Side-chain changes in a minibinder against a Tetrahymena protein

The target was a carboxymuconolactone decarboxylase family protein from Tetrahymena thermophila.

Target sequence: MTEQKQKQVFEKIEKHFGFLPNLFKNFDGFPVGAEAFATFASLIIEHTPENKLPLLQPEIEYLGVKTSEENQCKYCQTHHQTALQQLLKDASNTIPENKRAALDNLAHIIAKEPHKAGNDVLKNKFKEAGYTDAQFKHAVMVVNVFCVSNRWNLANSTGIEENFNLIYKLG

Starting binder: MSIKELKKEIKKIIKKSGLKGAYILATFVDKIKNKEFLRKFLKLAERAEKEGVFPPKYEKLLELAAKAAQQ

Here is the predicted structure of the unmutated complex.
């Protein structure tokens, strides 16, 4: 059995975040799933000195908010909105309106109507906002990561962490 | 230091930690109204940074920030 493996995986995730998110607690009994998702997500959505990603962190979190809205995942939306609001306290992290519109459209198409993305229609529209081909590819993958977490959390009815709920009650 | 300056310094330490849950702690810190509590919190955050003790120190800081935000 994998109890020792689960402890090892959960401790690594907890060290990474500073706590163990309810999203990952729901992998109890399935530690390989937690490890696989944490690895996939970190490579796509987290800047490191060794892995500088095409999109900026505010754009990644913005896609998290919009994707989670499209998939109606309250857990994910709450986390991404909170992270985005912290970033936006720095005015240099403001996303221009035309770029927000492009991110909105990309999140909608990839999350809800991916069959309409083909023949460069989505790519060309996204690049009209000033994004590069690499940023388009990254944006698609970011939405895919968040669709996975949205679906996981919806399937498991993941509740928002108790302490985290207090943010919204305090105003 | 003002409340605003205290919060800024605390959030600098939180950001430098590299913890991906830092946005939660930063958001609770933003909601703390008590200046003396913020001074204590800054000292705790500075000690945690100097000692390099994560995540137990940051989990404790999260609990304290949440409690203070409820006041």
């Amino acid at each position: 059995m994998t109890e020792q493996k689960q402890k090892q995986v959960f401790e690594k995730i907890e060290k990474h975040f500073g706590f163990l998110p309810n999203l990952f607690k729901n992998f109890d009994g399935f530690p390989v799933g937690a490890e696989a998702f944490a690895t996939f997500a970190s490579l796509i959505i987290e800047h490191t000195p060794e892995n500088k990603l095409p999109l900026l962190q505010p754009e990644i979190e913005y896609l998290g908010v919009k994707t989670s809205e499209e998939n109606q995942c309250k857990y994910c939306q709450t986390h991404h909105q909170t992270a985005l609001q912290q970033l936006l306290k720095d005015a240099s992290n403001t996303i221009p309106e035309n770029k927000r519109a492009a991110l909105d459209n990309l999140a909608h198409i990839i999350a809800k109507e991916p069959h309409k993305a083909g023949n460069d229609v989505l790519k060309n529209k996204f690049k009209e906002a000033g994004y590069t081909d690499a940023q388009f590819k990254h944006a698609v993958m970011v939405v895919n990561v968040f669709c996975v977490s949205n679906r996981w959390n919806l399937a498991n009815s993941t509740g928002i962490e108790e302490n985290f709920n207090l943010i919204y009650k305090l105003g | 230091m003002s409340i605003k300056e205290l919060k800024k310094e605390i959030k600098k330490i939180i950001k430098k930690s590299g913890l991906k849950g830092a946005y939660i702690l930063a958001t609770f810190v933003d909601k703390i109204k008590n200046k003396e509590f913020l001074r204590k919190f800054l000292k705790l955050a500075e000690r945690a940074e100097k000692e390099g003790v994560f995540p137990p120190k940051y989990e404790k800081l999260l609990e304290l920030a949440a409690k203070a935000a409820q006041q």

Every structure and binding outcome here was computed by a prediction model, and none was measured in the lab.

The first variant changed the binder's Asp30 to Ser, Lys31 to Val and Ala69 to Phe. The predicted verdict was greatly reduced binding, so the starting design remained the parent. Asp30 had made a hydrogen bond with target Gln86 and a salt bridge with target Lys89, while Lys31 had bonded to the backbone of target Gly171. Ser carries no charge and Val cannot make that bond, which may have mattered, but the variant could not be placed reliably.

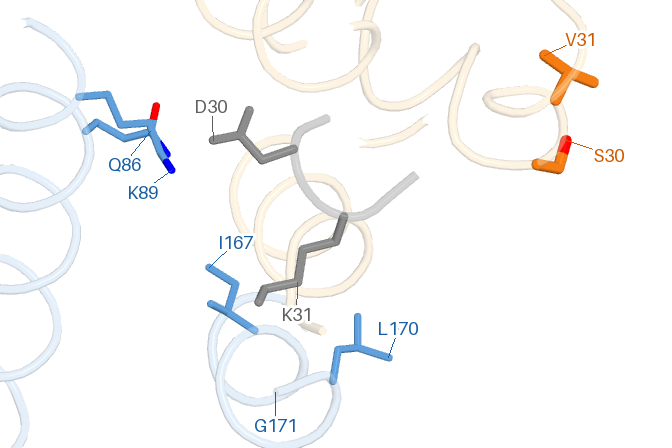
Asp30 to Ser and Lys31 to Val, overlaid on the parent's pose near target Gln86, Lys89 and Gly171, with old side chains gray, new ones orange and target residues blue. Only one of the repeated predictions is pictured each time, with dashes for its possible hydrogen bonds; a bond that most other predictions lack is treated as absent in the text.

Changing Lys20 to Ala, Tyr23 to Trp and Thr27 to His left the binder's modelled hold on the target much looser. Tyr23 and Thr27, on the binder's second helix, had hydrogen-bonded to target His79 and Gln86 respectively, and both had touched target Thr82. Two larger side chains could have crowded that patch, though no dependable complex emerged to show it.

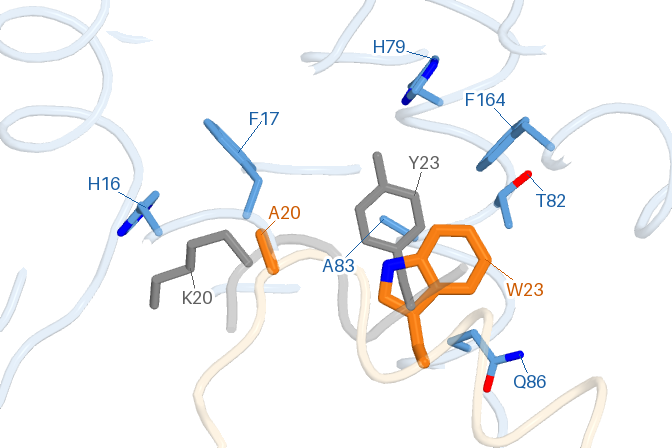
Tyr23 to Trp and Lys20 to Ala, with target His16, Phe17, His79 and Thr82.

The Phe28 to Ile variant was predicted to be a stronger binder than the parent, and it became the new parent. Phe28 had rested against target Asn163, Leu166 and Ile167, whereas Ile met target Leu170. A smaller, branched hydrophobic group perhaps fitted this largely aliphatic surface more comfortably than a ring.

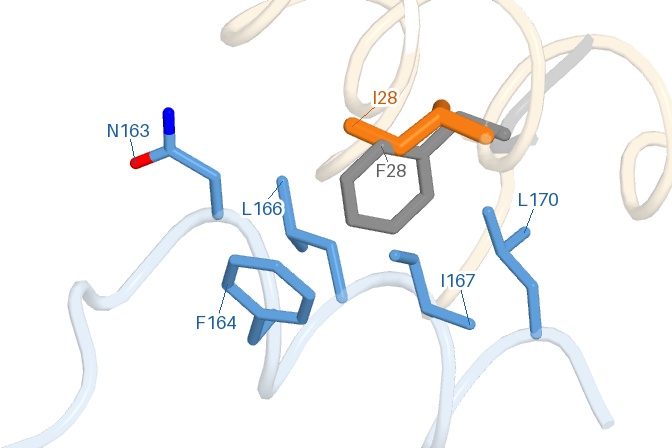
Phe28 to Ile, with target Asn163, Leu166, Ile167 and Leu170.

Consider next Lys20 to Glu, Leu62 to Met and Ala69 to Leu. Predicted affinity fell sharply relative to the parent. Glu20, in the binder's loop, kept the backbone hydrogen bond to target His16 but put a negative charge beside target Glu46. Repulsion was a plausible cause, although Met62 also lost contact with target Leu166, and Leu69 with target Lys169.

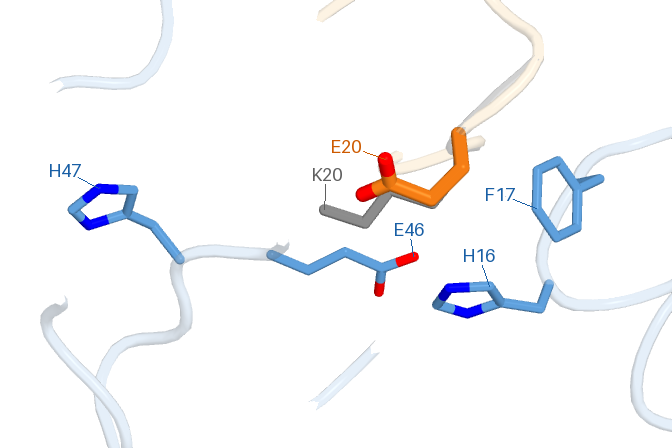
Lys20 to Glu, with target His16, Phe17 and Glu46.

Per the model, Thr27 to His, Lys31 to Tyr and Pro55 to Glu together lowered affinity a great deal, leaving the binding position uncertain. Thr27 and Lys31 had both lain against target Ile167, and Pro55 had grazed target Glu14. His27 had now appeared in two heavy losses, suggesting limited room there, though it was never tried alone.

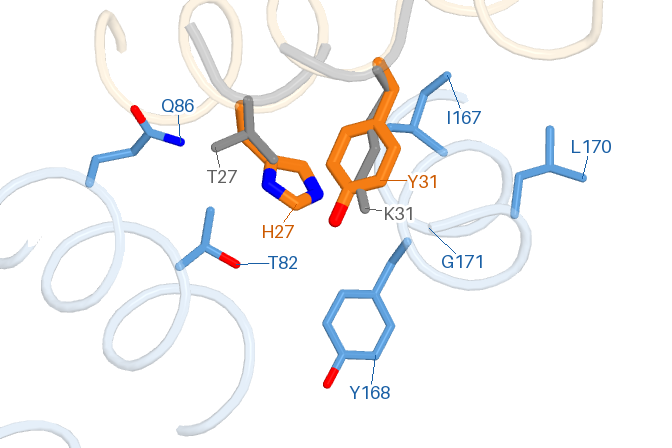
Thr27 to His and Lys31 to Tyr, with target Thr82, Gln86, Ile167 and Leu170.

For Glu59 to Gln, the computed verdict was essentially unchanged binding, and the parent stayed. Glu59, on the binder's fourth helix, had sat near the like charge of target Glu14. Gln removed that charge but found no lasting contact, so the repulsion apparently cost little.

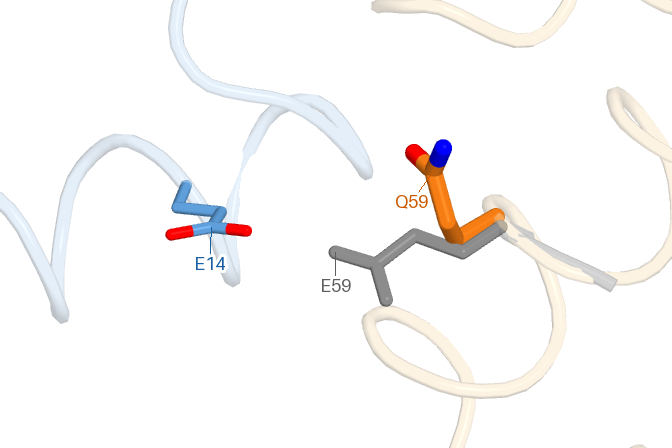
Glu59 to Gln, with target Glu14.

Ala26 to Ile, Glu59 to Asp and Ala66 to Glu left the predicted hold looser than the parent's. Ile26 still touched target Gln86, but the binder's Tyr23 no longer did, and Asp59 had no steady partner. Glu66 lay against target Leu166, which Ala had only brushed. A carboxylate beside a hydrophobic side chain may have been unfavorable.

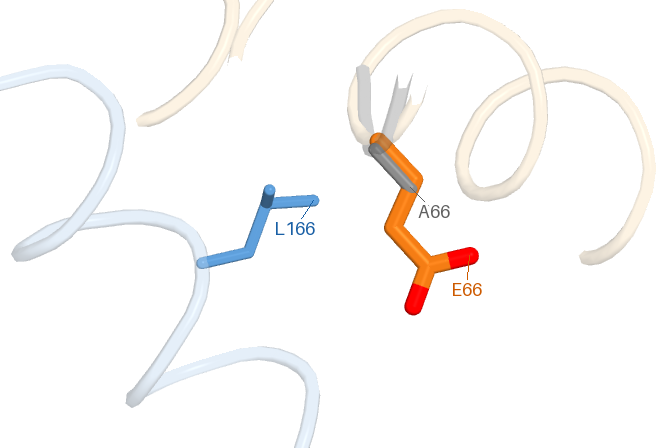
Ala66 to Glu, with target Leu166.

The Ala66 to Trp variant came out in the model as a weaker binder than the parent. Trp reached target Leu166 and Lys169, so added contact did not itself help. Since this change stood alone, it suggested that bulk suited position 66 poorly.

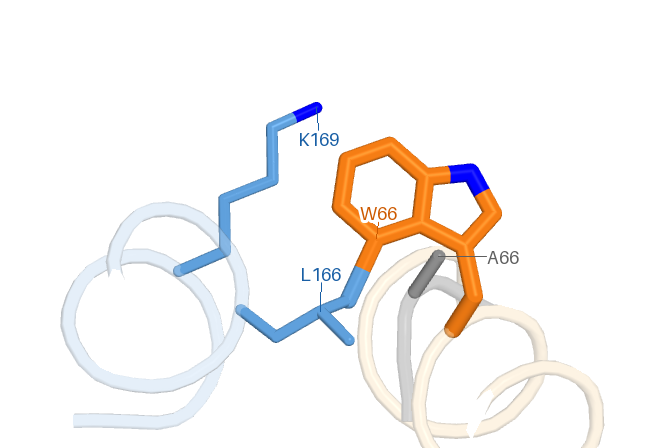
Ala66 to Trp, with target Leu166 and Lys169.

Then came Ile24 to Leu, Pro55 to Gly and Ala66 to Ser. Predicted affinity rose greatly, and all three were carried forward. Leu24 kept the same target neighbors, Phe19, Asn163 and Phe164, while Gly55 only skimmed target Gly18. Ser66 added a hydrogen bond to target Asn163 with little extra bulk. Elsewhere, the binder's Glu59 reached target Phe19 and its Gln70 reached target Leu166. The new bond and a slight reseating of the fourth helix could both have helped, but no change was isolated.

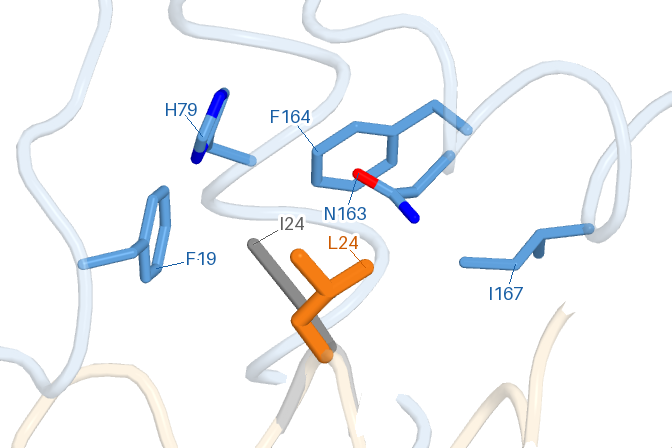
Ile24 to Leu, with target Phe19, Asn163 and Phe164.

According to the model, Tyr23 to Phe, Gly55 to Asp and Tyr58 to Arg cut affinity severely. Phe lacks the hydroxyl that Tyr23 had offered target His79, and the other changes put charges where the binder had met target Gly18. Either could have hurt, and the complex was too uncertain to tell.

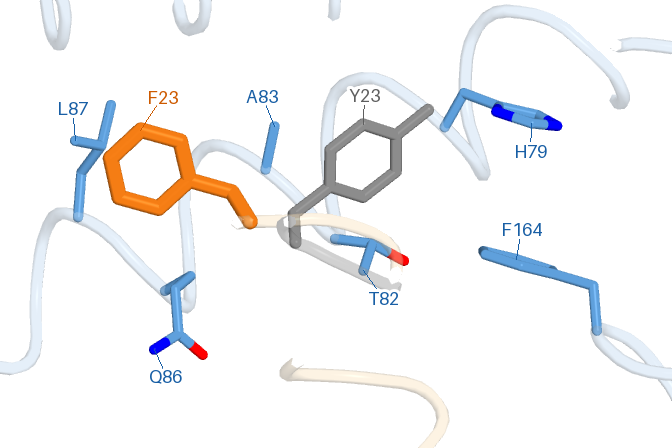
Tyr23 to Phe, with target His79, Thr82 and Ala83.

The predicted verdict on Lys20 to Ala, Thr27 to Ser and Glu59 to Ile was improved binding, making this variant the parent. Ala20 gave up contact with target Glu46 but kept the backbone bond to target His16. Ser27 let go of target Thr82 while still bonding to target Gln86. Ile59 replaced a like-charge pairing with packing against target Glu14 and stayed against target Phe19. That nonpolar contact may have supplied what Gln had not, though the gain belonged to the set. Ala20's presence here also pointed to Trp23 or His27 as the trouble in the second variant.

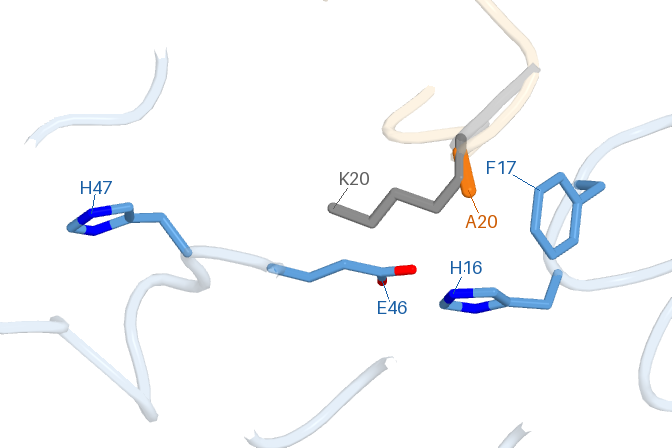
Lys20 to Ala, with target His16, Phe17 and Glu46.

Leu19 to Arg, Ala20 to Leu and Ala26 to Thr left the modelled hold far looser, with no trustworthy placement. The binder's Leu19 and Ala20 had both nestled against target Phe17, and Ala26 against target Gln86. Added charge and bulk might have disturbed the loop's close approach.

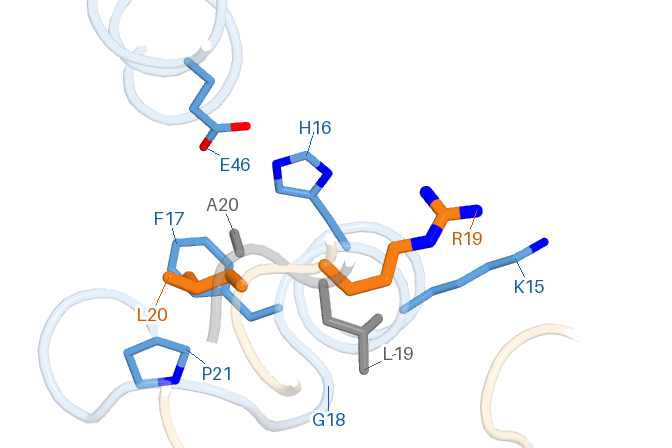
Leu19 to Arg and Ala20 to Leu, overlaid on the parent's pose near target His16, Phe17 and Gly18.

The variant with Lys11 to Arg, Gly21 to Leu and Leu62 to Glu was predicted to be much the weaker binder, and its position was unresolved. Arg11 retained a positive charge where Lys had been near target Lys89, and Glu62 replaced a hydrophobic contact with target Asn163. Gly21 had formed a backbone hydrogen bond with target Phe17, and a side chain there could have obstructed it.

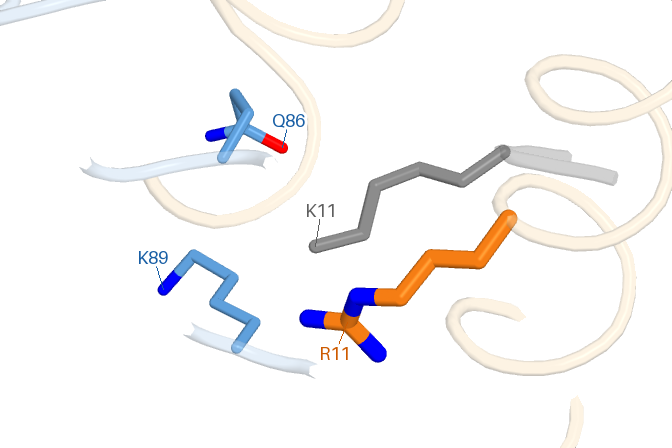
Lys11 to Arg, overlaid on the parent's pose near target Gln86 and Lys89.

Take Ala22 to Lys, Tyr58 to Phe and Leu62 to Phe. Computed affinity dropped far below the parent's. Lys22 found no stable partner, Phe58 lost contact with target Phe19, and Phe62 now touched that ring instead. The binder's unchanged Tyr23 lost target His79 and Thr82, hydrogen bond included, and met target Gln86 and Leu87. The changes thus seemed to have unseated a key residue from a distance.

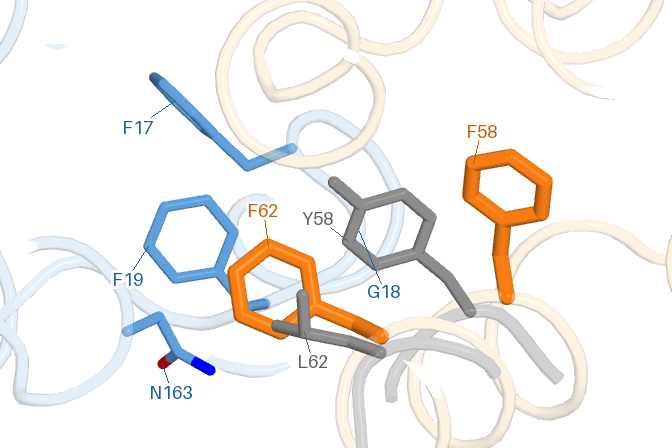
Leu62 to Phe and Tyr58 to Phe, with target Gly18, Phe19 and Asn163.

In the model, Tyr23 to Phe, Leu24 to Val and Tyr58 to Phe lowered affinity steeply and gave no credible complex. Each looked conservative, but together they removed two hydroxyls and shortened the side chain lying against target Phe19 and Phe164. Losing the bond to target His79 was one possible cause.

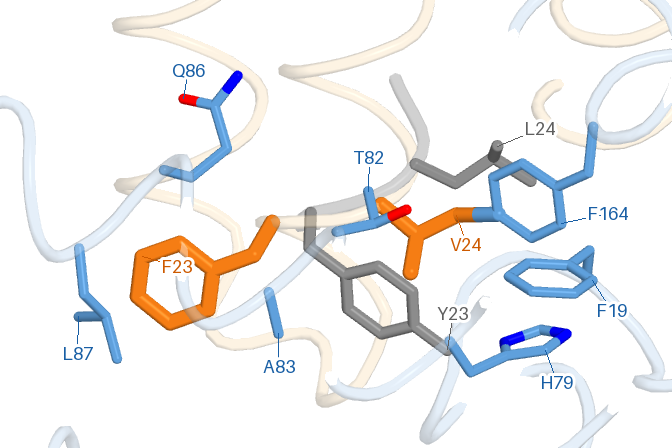
Tyr23 to Phe and Leu24 to Val, with target Phe19, His79 and Phe164.

For Tyr23 to Phe, Ser66 to Tyr and Gln70 to Phe, the predicted verdict was greatly reduced binding, without a reliable structure. The changes removed the hydroxyl that had bonded to target His79, enlarged the small partner of target Asn163 and put a ring where Gln70 had met target Leu166. The earlier Trp66 result made bulk at 66 a suspect alongside Phe23.

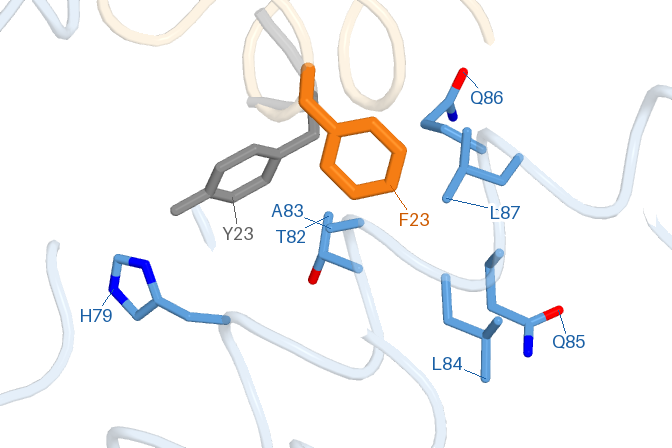
Tyr23 to Phe, overlaid on the parent's pose near target His79, Thr82 and Ala83.

Ala20 to Ile, Tyr23 to Val and Lys31 to Glu left the expected hold much looser, and the model could not settle on an arrangement. Val has neither the ring nor the hydroxyl that Tyr23 had set against target His79, Thr82 and Ala83. Ile20 also added bulk beside target His16, and Glu31 reversed a charge beside target Ile167, so the cause remained open.

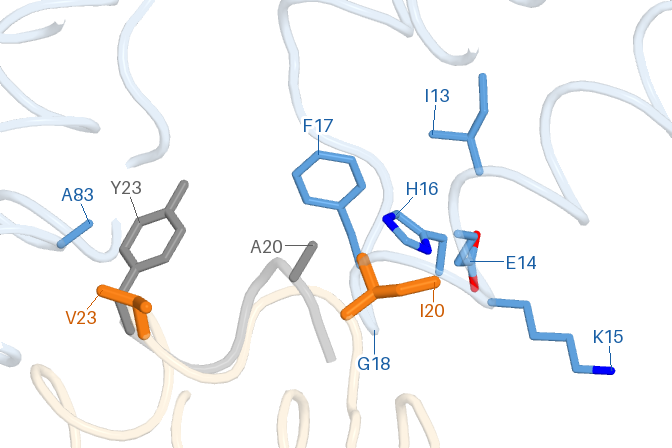
Ala20 to Ile and Tyr23 to Val, overlaid on the parent's pose near target His16, Phe17 and Ala83.

The Ala20 to Lys variant was predicted to bind far more weakly than the parent. The binder shifted, position 20 lost its backbone bond to target His16 and its contact with target Phe17, and the binder's Ile28 left target Leu166. This single reversal supported Ala in this background. Earlier parents had accommodated Lys20, however, and the contacts did not explain the difference.

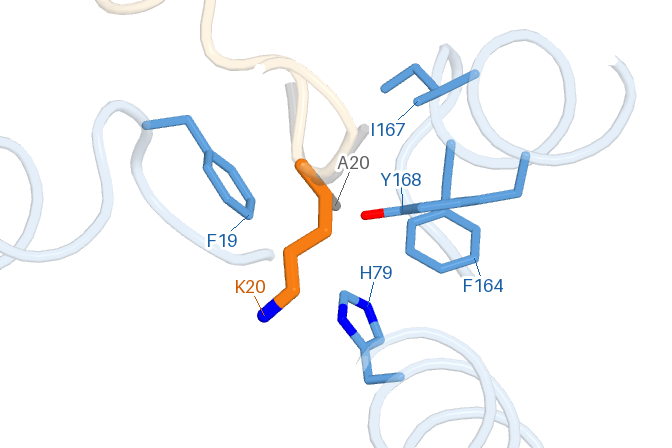
Ala20 to Lys, with the old binder overlaid on the new pose and target Phe19, His79, Phe164 and Ile167 drawn.

The best design overall was therefore the last parent, carrying Ala20, Leu24, Ser27, Ile28, Gly55, Ile59 and Ser66. It was predicted to bind far better than the start, with a confidently modelled interface.

Final binder: MSIKELKKEIKKIIKKSGLAGAYLLASIVDKIKNKEFLRKFLKLAERAEKEGVFGPKYIKLLELASKAAQQ

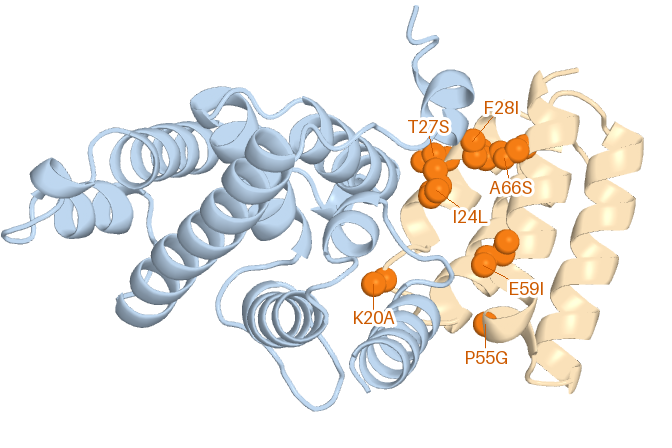
The whole final complex, with the target pale blue, the binder pale orange and side chains that differ from the start as orange spheres.

For this target, the predictions favored a compact binder loop of Leu19, Ala20 and Gly21, with backbone hydrogen bonds to target His16 and Phe17. On the second helix they favored Tyr23 bonded to target His79, a small hydroxyl residue at 27 bonded to target Gln86, and Asp30 paired with target Gln86 and Lys89. Aliphatic side chains suited the hydrophobic patch, with Leu24 against target Phe19 and Phe164, and Ile28 against target Leu166 and Ile167. On the fourth helix, the preferred design set Tyr58 and Ile59 against target Phe19, and Leu62 and a small, hydrogen-bonding Ser66 against target Asn163.

The predictions argued against bulk at binder position 66 and, in the final background, Lys at 20, both tested singly. They also disfavored every variant that replaced Tyr23 or Tyr58, put His at 27, gave Gly21 a side chain or placed an acid at 20 near target Glu46, though those changes always came with others and their individual costs remained uncertain.